# Nanobody variants against a carrier domain-containing protein

Target, a carrier domain-containing protein: MLIAADITALVHQEINALLAEAERPTHPTLTGSEFLHELGLNSLLLARLVIQLEMELGVDPFEEEYVISDVRTVGALSDAYVRTVEQLAATAV

Starting nanobody, numbered sequentially along the chain: QLQLVESGGGLVQAGGSMRLSCAASRNIKFDLMGWHRQAPGKQRELVAKIFLESTSYADSVKGRFTISRDNTKNTVYLQMNSLKVEDTAVYYCAAFDFRTRETYWGQGTQVTVSS

This is the structural model for those sequences.
């Protein structure tokens, strides 16, 4: 099951939705190498993004395994979610 | 809290087709949904699972079975083609809720493939 691409696409979609709500430029072709700060995701917007992703995916990577302040790129962010979802899915029956 | 109800099972001749449905009591867009089966005297086994757009299948059913869903109806399907006597089992719908880390099960539907 290749869920990494689906989760990455969801993270990209939510980044752009949040930027649009905040009236900031969106980025339809995210690759993962982009720095979150340079896209306009300050600490407040990043916190809102994490809350939205938890509401949708039911996971919060930054509760125990990751430190949000160490996540600097779009790819590092999506990888945290991919790994967390994959770990939980592996424990599912 | 999450209720799953399977339907569509019954008797079918080998080589035939059958579609199972699993109706959920809430939106399942972000749940890991799956079909499992248990034949008499055997352990329950995963048949197919779906999360977002991604699917996977047990080797024994690959190419013959297709899992899909309709999020507007909160329903997951298992299309079973080219059925074999070996596919005879009780089929269970399952949902894994990532927030609660619990798996919810339906009551099962019997599929019997006659030769």
């Amino acid at each position: 099951m290749l869920i990494a691409a689906d989760i990455t696409a969801l993270v990209h979609q939510e980044i752009n939705a949040l930027l649009a709500e905040a009236e900031r430029p969106t980025h339809p072709t995210l690759t993962g190498s982009e720095f979150l700060h340079e896209l306009g995701l300050n600490s407040l917007l990043l916190a809102r993004l994490v809350i939205q992703l938890e509401m949708e995916l039911g996971v919060d990577p930054f509760e125990e395994e990751y430190v949000i302040s160490d996540v600097r790129t779009v790819g590092a962010l999506s990888d945290a979610y991919v790994r967390t979802v994959e770990q939980l899915a592996a424990t599912a029956v | 809290q999450l209720q799953l109800v399977e339907s569509g099972g019954g008797l079918v001749q080998a080589g035939g087709s059958m579609r199972l449905s699993c109706a959920a009591s809430r939106n399942i867009k972000f749940d890991l949904m799956g079909w499992h089966r248990q034949a008499p005297g055997k352990q329950r086994e995963l048949v197919a699972k779906i999360f977002l757009e991604s699917t996977s299948y047990a080797d024994s059913v690959k190419g013959r079975f297709t899992i899909s869903r309709d999020n507007t109806k909160n329903t997951v399907y298992l299309q079973m083609n080219s059925l074999k006597v070996e596919d005879t089992a009780v089929y269970y719908c399952a949902a894994f809720d990532f927030r609660t880390r619990e798996t919810y099960w339906g009551q099962g539907t019997q599929v019997t493939v006659s030769s």

All structures and binding outcomes reported here were computed, and none was measured.

## 1. F30K

The predicted effect of F30K was a decrease in binding relative to the starting design, which was the incumbent and remained so. In the binder's CDR1, F30 had rested against target L10 and E56. The lysine variant could not be placed reliably on the target. Although lysine might in principle pair with E56, nonpolar contact with L10 was probably worth more.

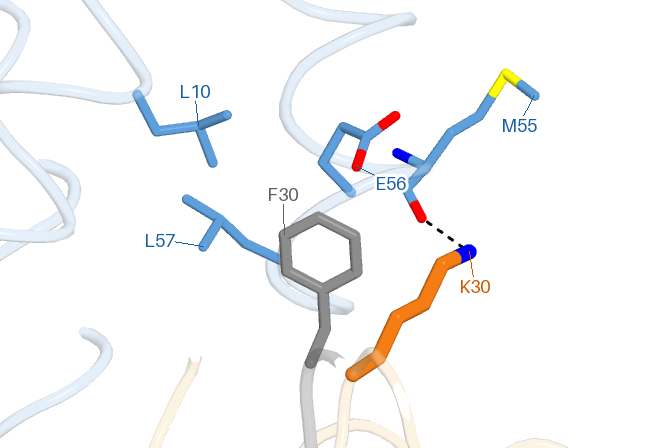
F30K near target L10, M55, E56 and L57, with the old side chain in gray, the new one in orange and target residues in blue. Here and below, any dashes link polar atoms that lie close in one sampled model; a bond that most other predictions lack is treated as absent in the text.

## 2. R101Y

The R101Y variant was predicted to associate with the target far less readily than the incumbent, and was dropped. R101, in CDR3, had lain against target L88, whereas the variant had no dependable bound structure. Arginine's flexible stem can settle along a leucine, and a rigid aromatic ring may have been unable to fit the same space.

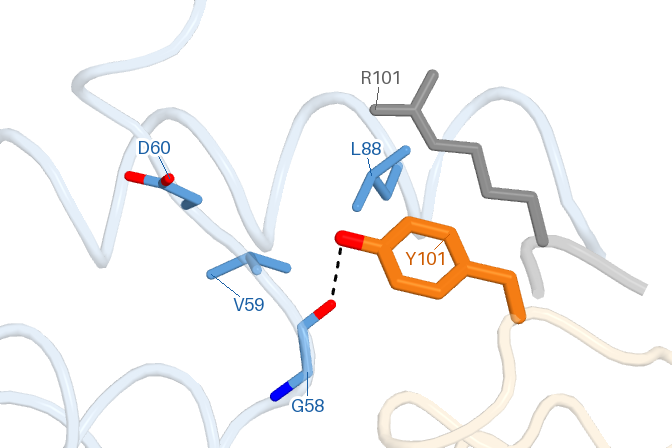
R101Y beside target G58, V59, D60 and L88.

## 3. E53Q

E53Q left modelled target engagement comparable to the incumbent's, so E53 stayed. This CDR2 glutamate had touched target D6 and hydrogen-bonded to it through the binder's backbone. Glutamine kept the backbone bond but lost the packing. Removing a negative charge next to an aspartate was apparently not enough to help.

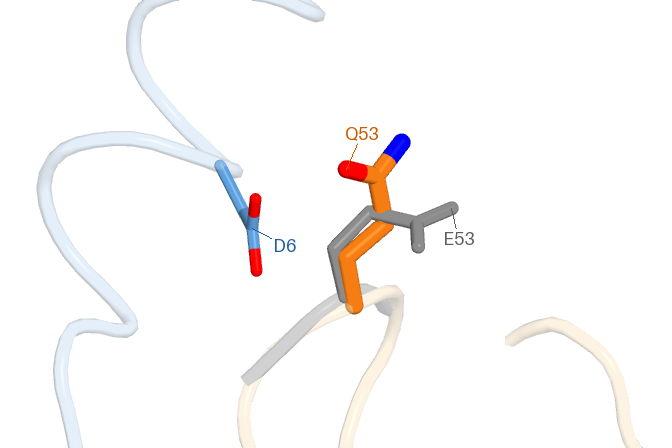
E53Q next to target D6.

## 4. F98L

With F98L applied, predicted binding was greatly reduced, and the incumbent stood. F98 in CDR3 had sat among target V59 and the helix residues V85, L88 and A89. No trustworthy placement emerged for the variant. Since leucine is also hydrophobic, the result suggested that this patch called for the reach or flat shape of the ring as well.

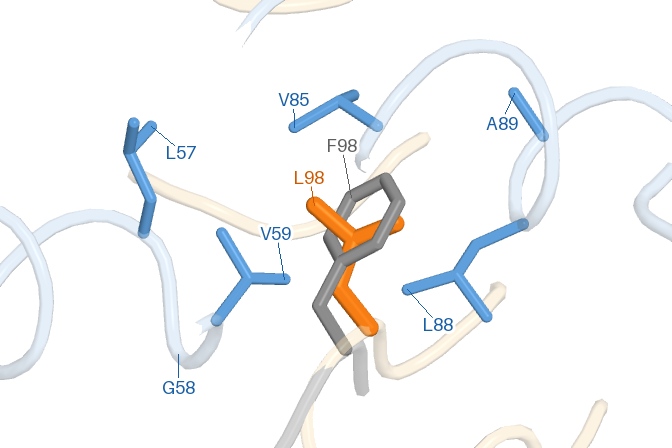
F98L among target V59, V85, L88 and A89.

## 5. F98P

Computed binding under F98P was severely impaired, and F98 was retained. The mutation removed the ring that had covered target V59, V85, L88 and A89, and left the bound arrangement uncertain. Proline offers much less nonpolar surface and restricts the backbone, so lost packing and a reshaped CDR3 were both plausible causes.

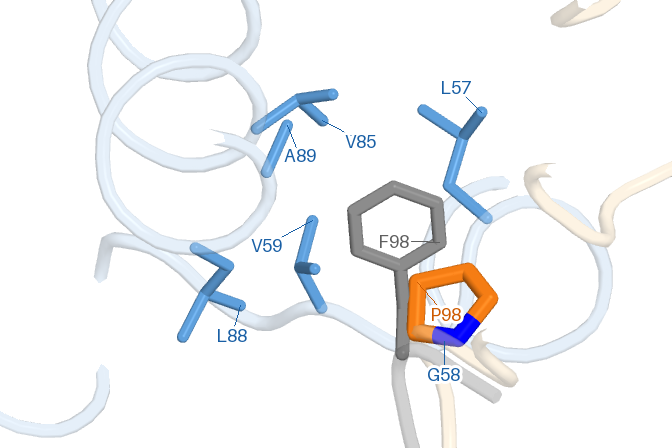
The F98P variant laid onto the incumbent's pose, with target V59, V85, L88 and A89.

## 6. F51V

For the F51V variant, predicted affinity fell far below the incumbent's, and the mutation was discarded. F51 in CDR2 had joined target M1, I3 and I7, near the N-terminus, with V85 near the other end of the chain. Valine's contacts could not be established, but it was probably too short to span that hydrophobic cluster.

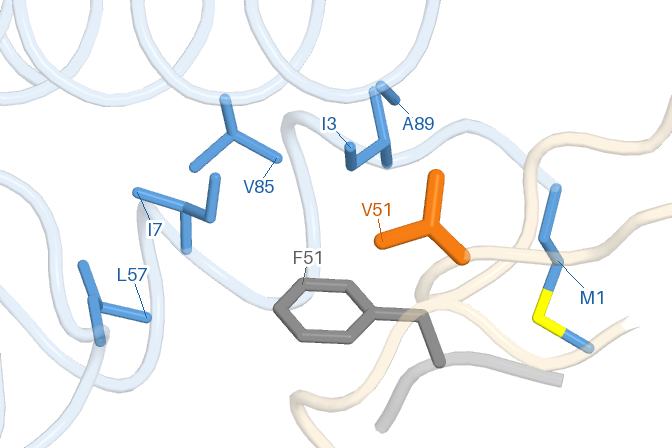
F51V with target M1, I3, I7 and V85.

## 7. L52D

The computed change in binding for L52D was a large decrease, leaving the incumbent in place. The CDR2 leucine had leaned on target D6, and the variant gave no reliable complex. Aspartate would have put a negative charge on a short side chain close to that acidic residue, making repulsion a likely contributor.

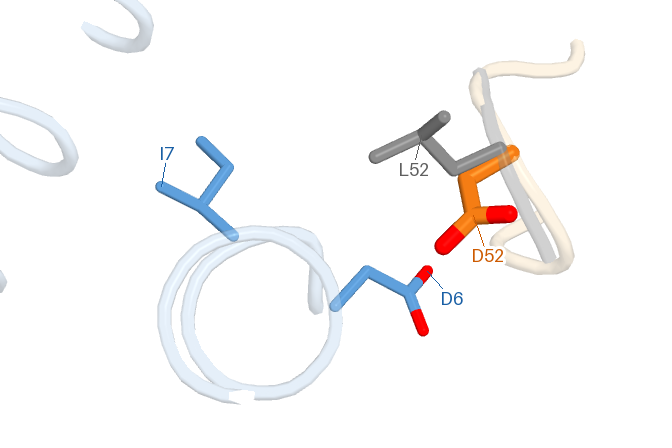
The L52D variant overlaid on the incumbent's pose, near target D6 and I7.

## 8. E53T

The E53T variant was predicted to associate more readily than the incumbent, and took its place. T53 kept the CDR2 backbone hydrogen bond to target D6 and, where glutamate had only packed against that residue, added a bond from its side chain. A short, neutral hydroxyl donor suits a nearby carboxylate. Because glutamine had removed the charge without benefit, the new bond was the likelier source of the gain.

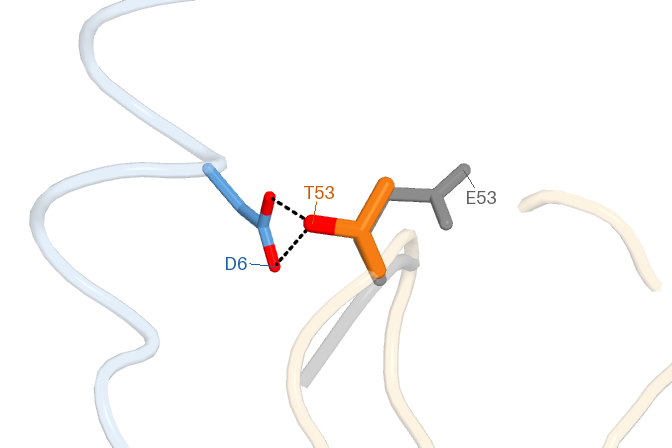
E53T beside target D6.

## 9. F96E

F96E sharply reduced modelled engagement relative to the incumbent, which now carried T53, and was not kept. F96 in CDR3 had covered target L88 and A92 near the C-terminus. The variant's position on the target was unresolved. Neither of those target side chains can compensate a charge, so burying a glutamate against them was probably costly.

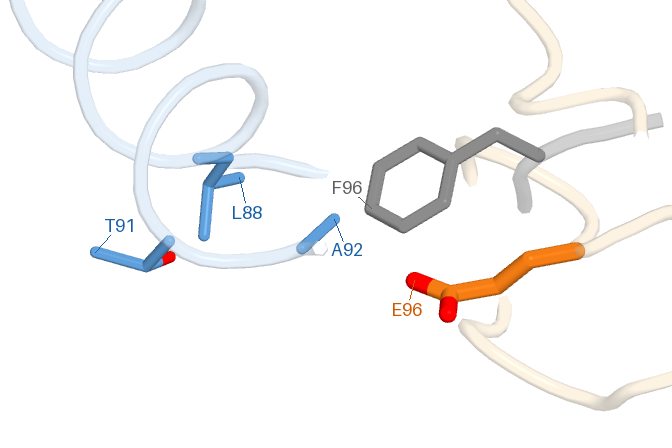
F96E near target L88, T91 and A92.

## 10. R101Y

With R101Y applied to the T53 design, binding was expected to be much weaker, and R101 stayed. The arginine had again been in contact with target L88, and again the tyrosine variant lacked a credible bound structure. The change in CDR2 had evidently not made this CDR3 position more accepting of tyrosine.

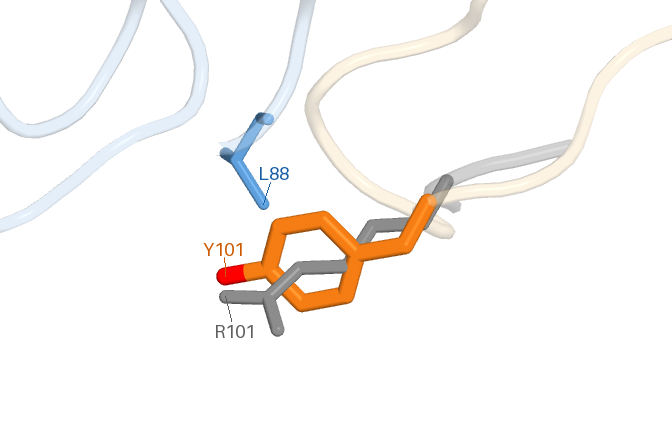
R101Y next to target L88.

## 11. S54R

Predicted binding under S54R was heavily impaired, so the incumbent held. S54 in the binder's CDR2 had hydrogen-bonded to the backbone of target L2, and to target D6 through both its own backbone and its hydroxyl. No contacts could be assigned with confidence to the arginine. Its long side chain probably could not fit where serine had made these short-range bonds.

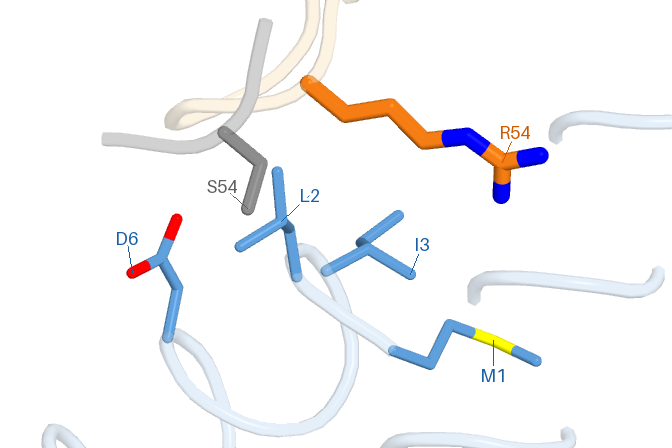
S54R among target M1, L2, I3 and D6.

## 12. S54K

For the S54K variant, computed affinity fell steeply against the incumbent, and serine was retained. In place of the serine's bonds to target L2 and D6, there was no well-defined interface to inspect. Lysine, like arginine, offered a charge complementary to D6, which suggested that size and hydrogen-bond geometry mattered more here than charge pairing.

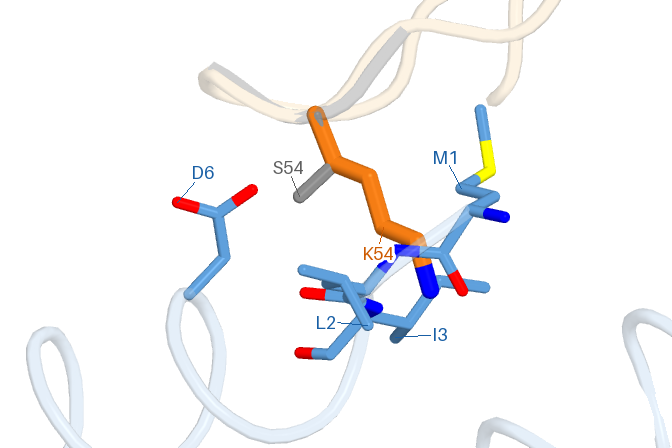
The S54K variant superimposed on the incumbent's pose, with target M1, L2, I3 and D6.

## 13. T53I

The predicted effect of T53I was a large loss of binding, and T53 stayed. Threonine had bonded to target D6 through backbone and side chain, whereas isoleucine only grazed it. Both residues branch at the beta carbon, so branching alone seemed not to explain threonine's advantage. Isoleucine lacks the hydroxyl, and its nonpolar bulk may also have disturbed the backbone bond that glutamate and glutamine had preserved.

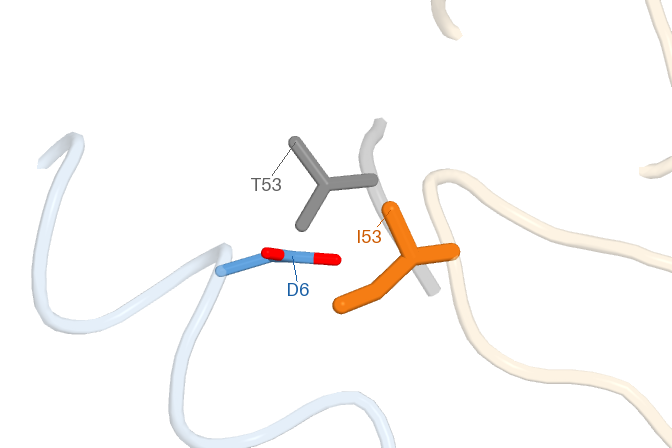
T53I beside target D6.

## 14. R99H

The R99H variant associated more readily than the incumbent in the predictions, and was carried forward with T53. R99 in CDR3 had hydrogen-bonded to the backbone of target M55 and rested on G58. H99 kept those contacts and also bonded to the backbone of target E54, while binder R101 gained a bond to the backbone of target G58. The compact imidazole may have fitted better at the end of this target helix, where carbonyls tend to be exposed, and helped the neighbouring part of CDR3 settle.

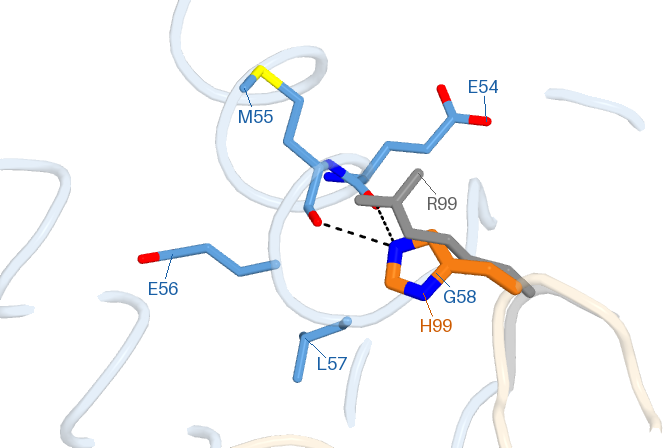
R99H along target E54, M55, E56, L57 and G58.

## 15. S54N

S54N lowered modelled engagement relative to the incumbent and was set aside. Asparagine preserved the bond to the backbone of target L2 and the binder's backbone bond to D6. It lost the side-chain bond to D6, however, and lay against target M1 and L2 instead of I3. The penalty was milder than with arginine or lysine, consistent with a tight site that a smallish polar residue could partly satisfy.

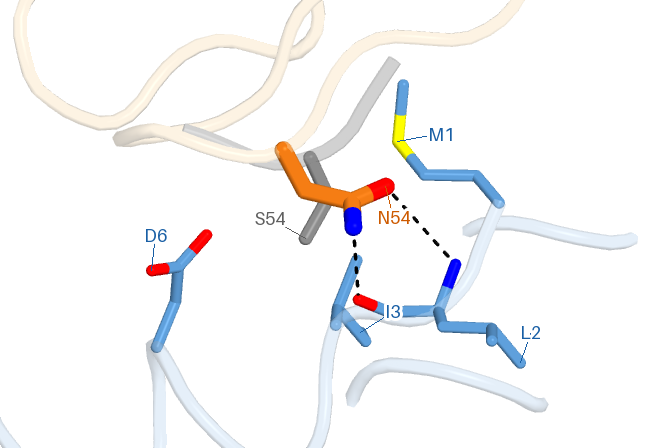
S54N with target M1, L2, I3 and D6.

## 16. S56D

With S56D applied, predicted binding was roughly maintained, and the incumbent was unchanged. Serine and aspartate at this CDR2 position both touched target M1. The contact appeared to depend little on the hydroxyl and to tolerate a negative charge, in contrast to binder position 52 beside target D6.

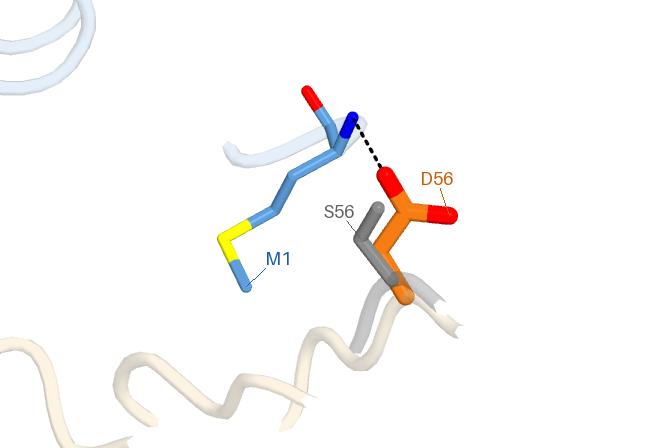
S56D next to target M1.

## 17. L52M

Computed binding under L52M improved, and M52 joined T53 and H99 in the incumbent. Leucine and methionine both rested against target D6, so the contacts did not explain the gain. The unbranched, more flexible methionine may have adapted better to the helix surface while remaining uncharged.

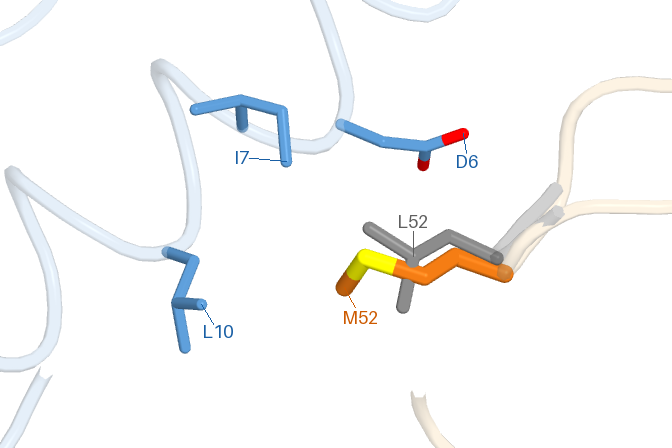
L52M near target D6, I7 and L10.

## 18. F98P

For F98P on this background, predicted affinity fell relative to the incumbent, and F98 was kept. The phenylalanine had contacted target V85, L88 and A89, while proline reached only target L57. Unlike in step 5, the variant could be placed and the drop was less severe, perhaps because the accumulated mutations supported the rest of the interface. They did not appear to make up for the ring's packing on the helix.

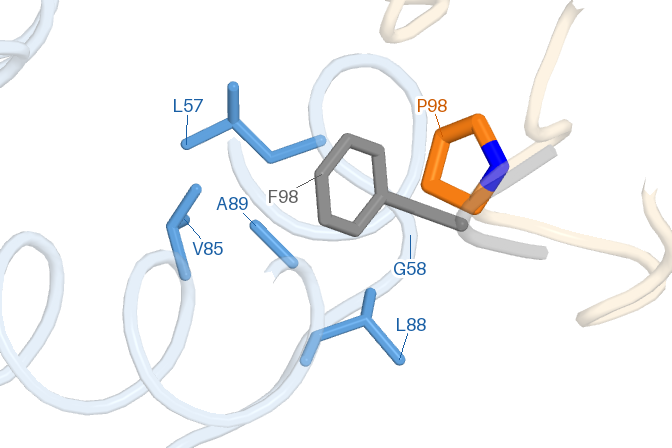
F98P among target L57, G58, V85, L88 and A89.

## The best design

The last incumbent carried L52M, E53T and R99H. It ranked far above the starting design in predicted binding, and its interface was modelled with confidence.

Final sequence: QLQLVESGGGLVQAGGSMRLSCAASRNIKFDLMGWHRQAPGKQRELVAKIFMTSTSYADSVKGRFTISRDNTKNTVYLQMNSLKVEDTAVYYCAAFDFHTRETYWGQGTQVTVSS

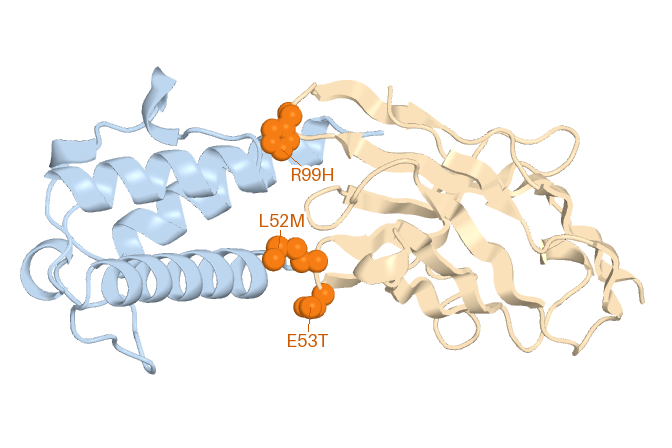
The whole final complex, with the target in pale blue, the binder in pale orange and the side chains changed by L52M, E53T and R99H as orange spheres.

## What the predictions favored

The predictions favored large aromatic side chains on the target's hydrophobic surface. Binder F51 covered target M1, I3 and I7, F98 lay on V85, L88 and A89, F96 met L88 and A92, and F30 met L10, E56 and L57. Smaller residues at binder positions 51 and 98 were disfavored even when hydrophobic, as were glutamate at 96 and lysine at 30.

Around target D6 and the L2 backbone, the preference was for small hydroxyl-bearing residues in CDR2, with threonine at 53 and serine at 54 each bonding to D6 through backbone and side chain. Next to them, uncharged methionine did best of the residues tried at 52. The changes to avoid were aspartate at 52, isoleucine at 53 and larger residues at 54, especially long cations. Binder position 56 accepted serine and aspartate about equally.

At the helix end and loop around target M55 and G58, the predictions favored CDR3 side chains able to hydrogen-bond to the target's backbone. That meant a compact histidine over arginine at 99, and at 101 a flexible arginine, which also lay against target L88, over tyrosine.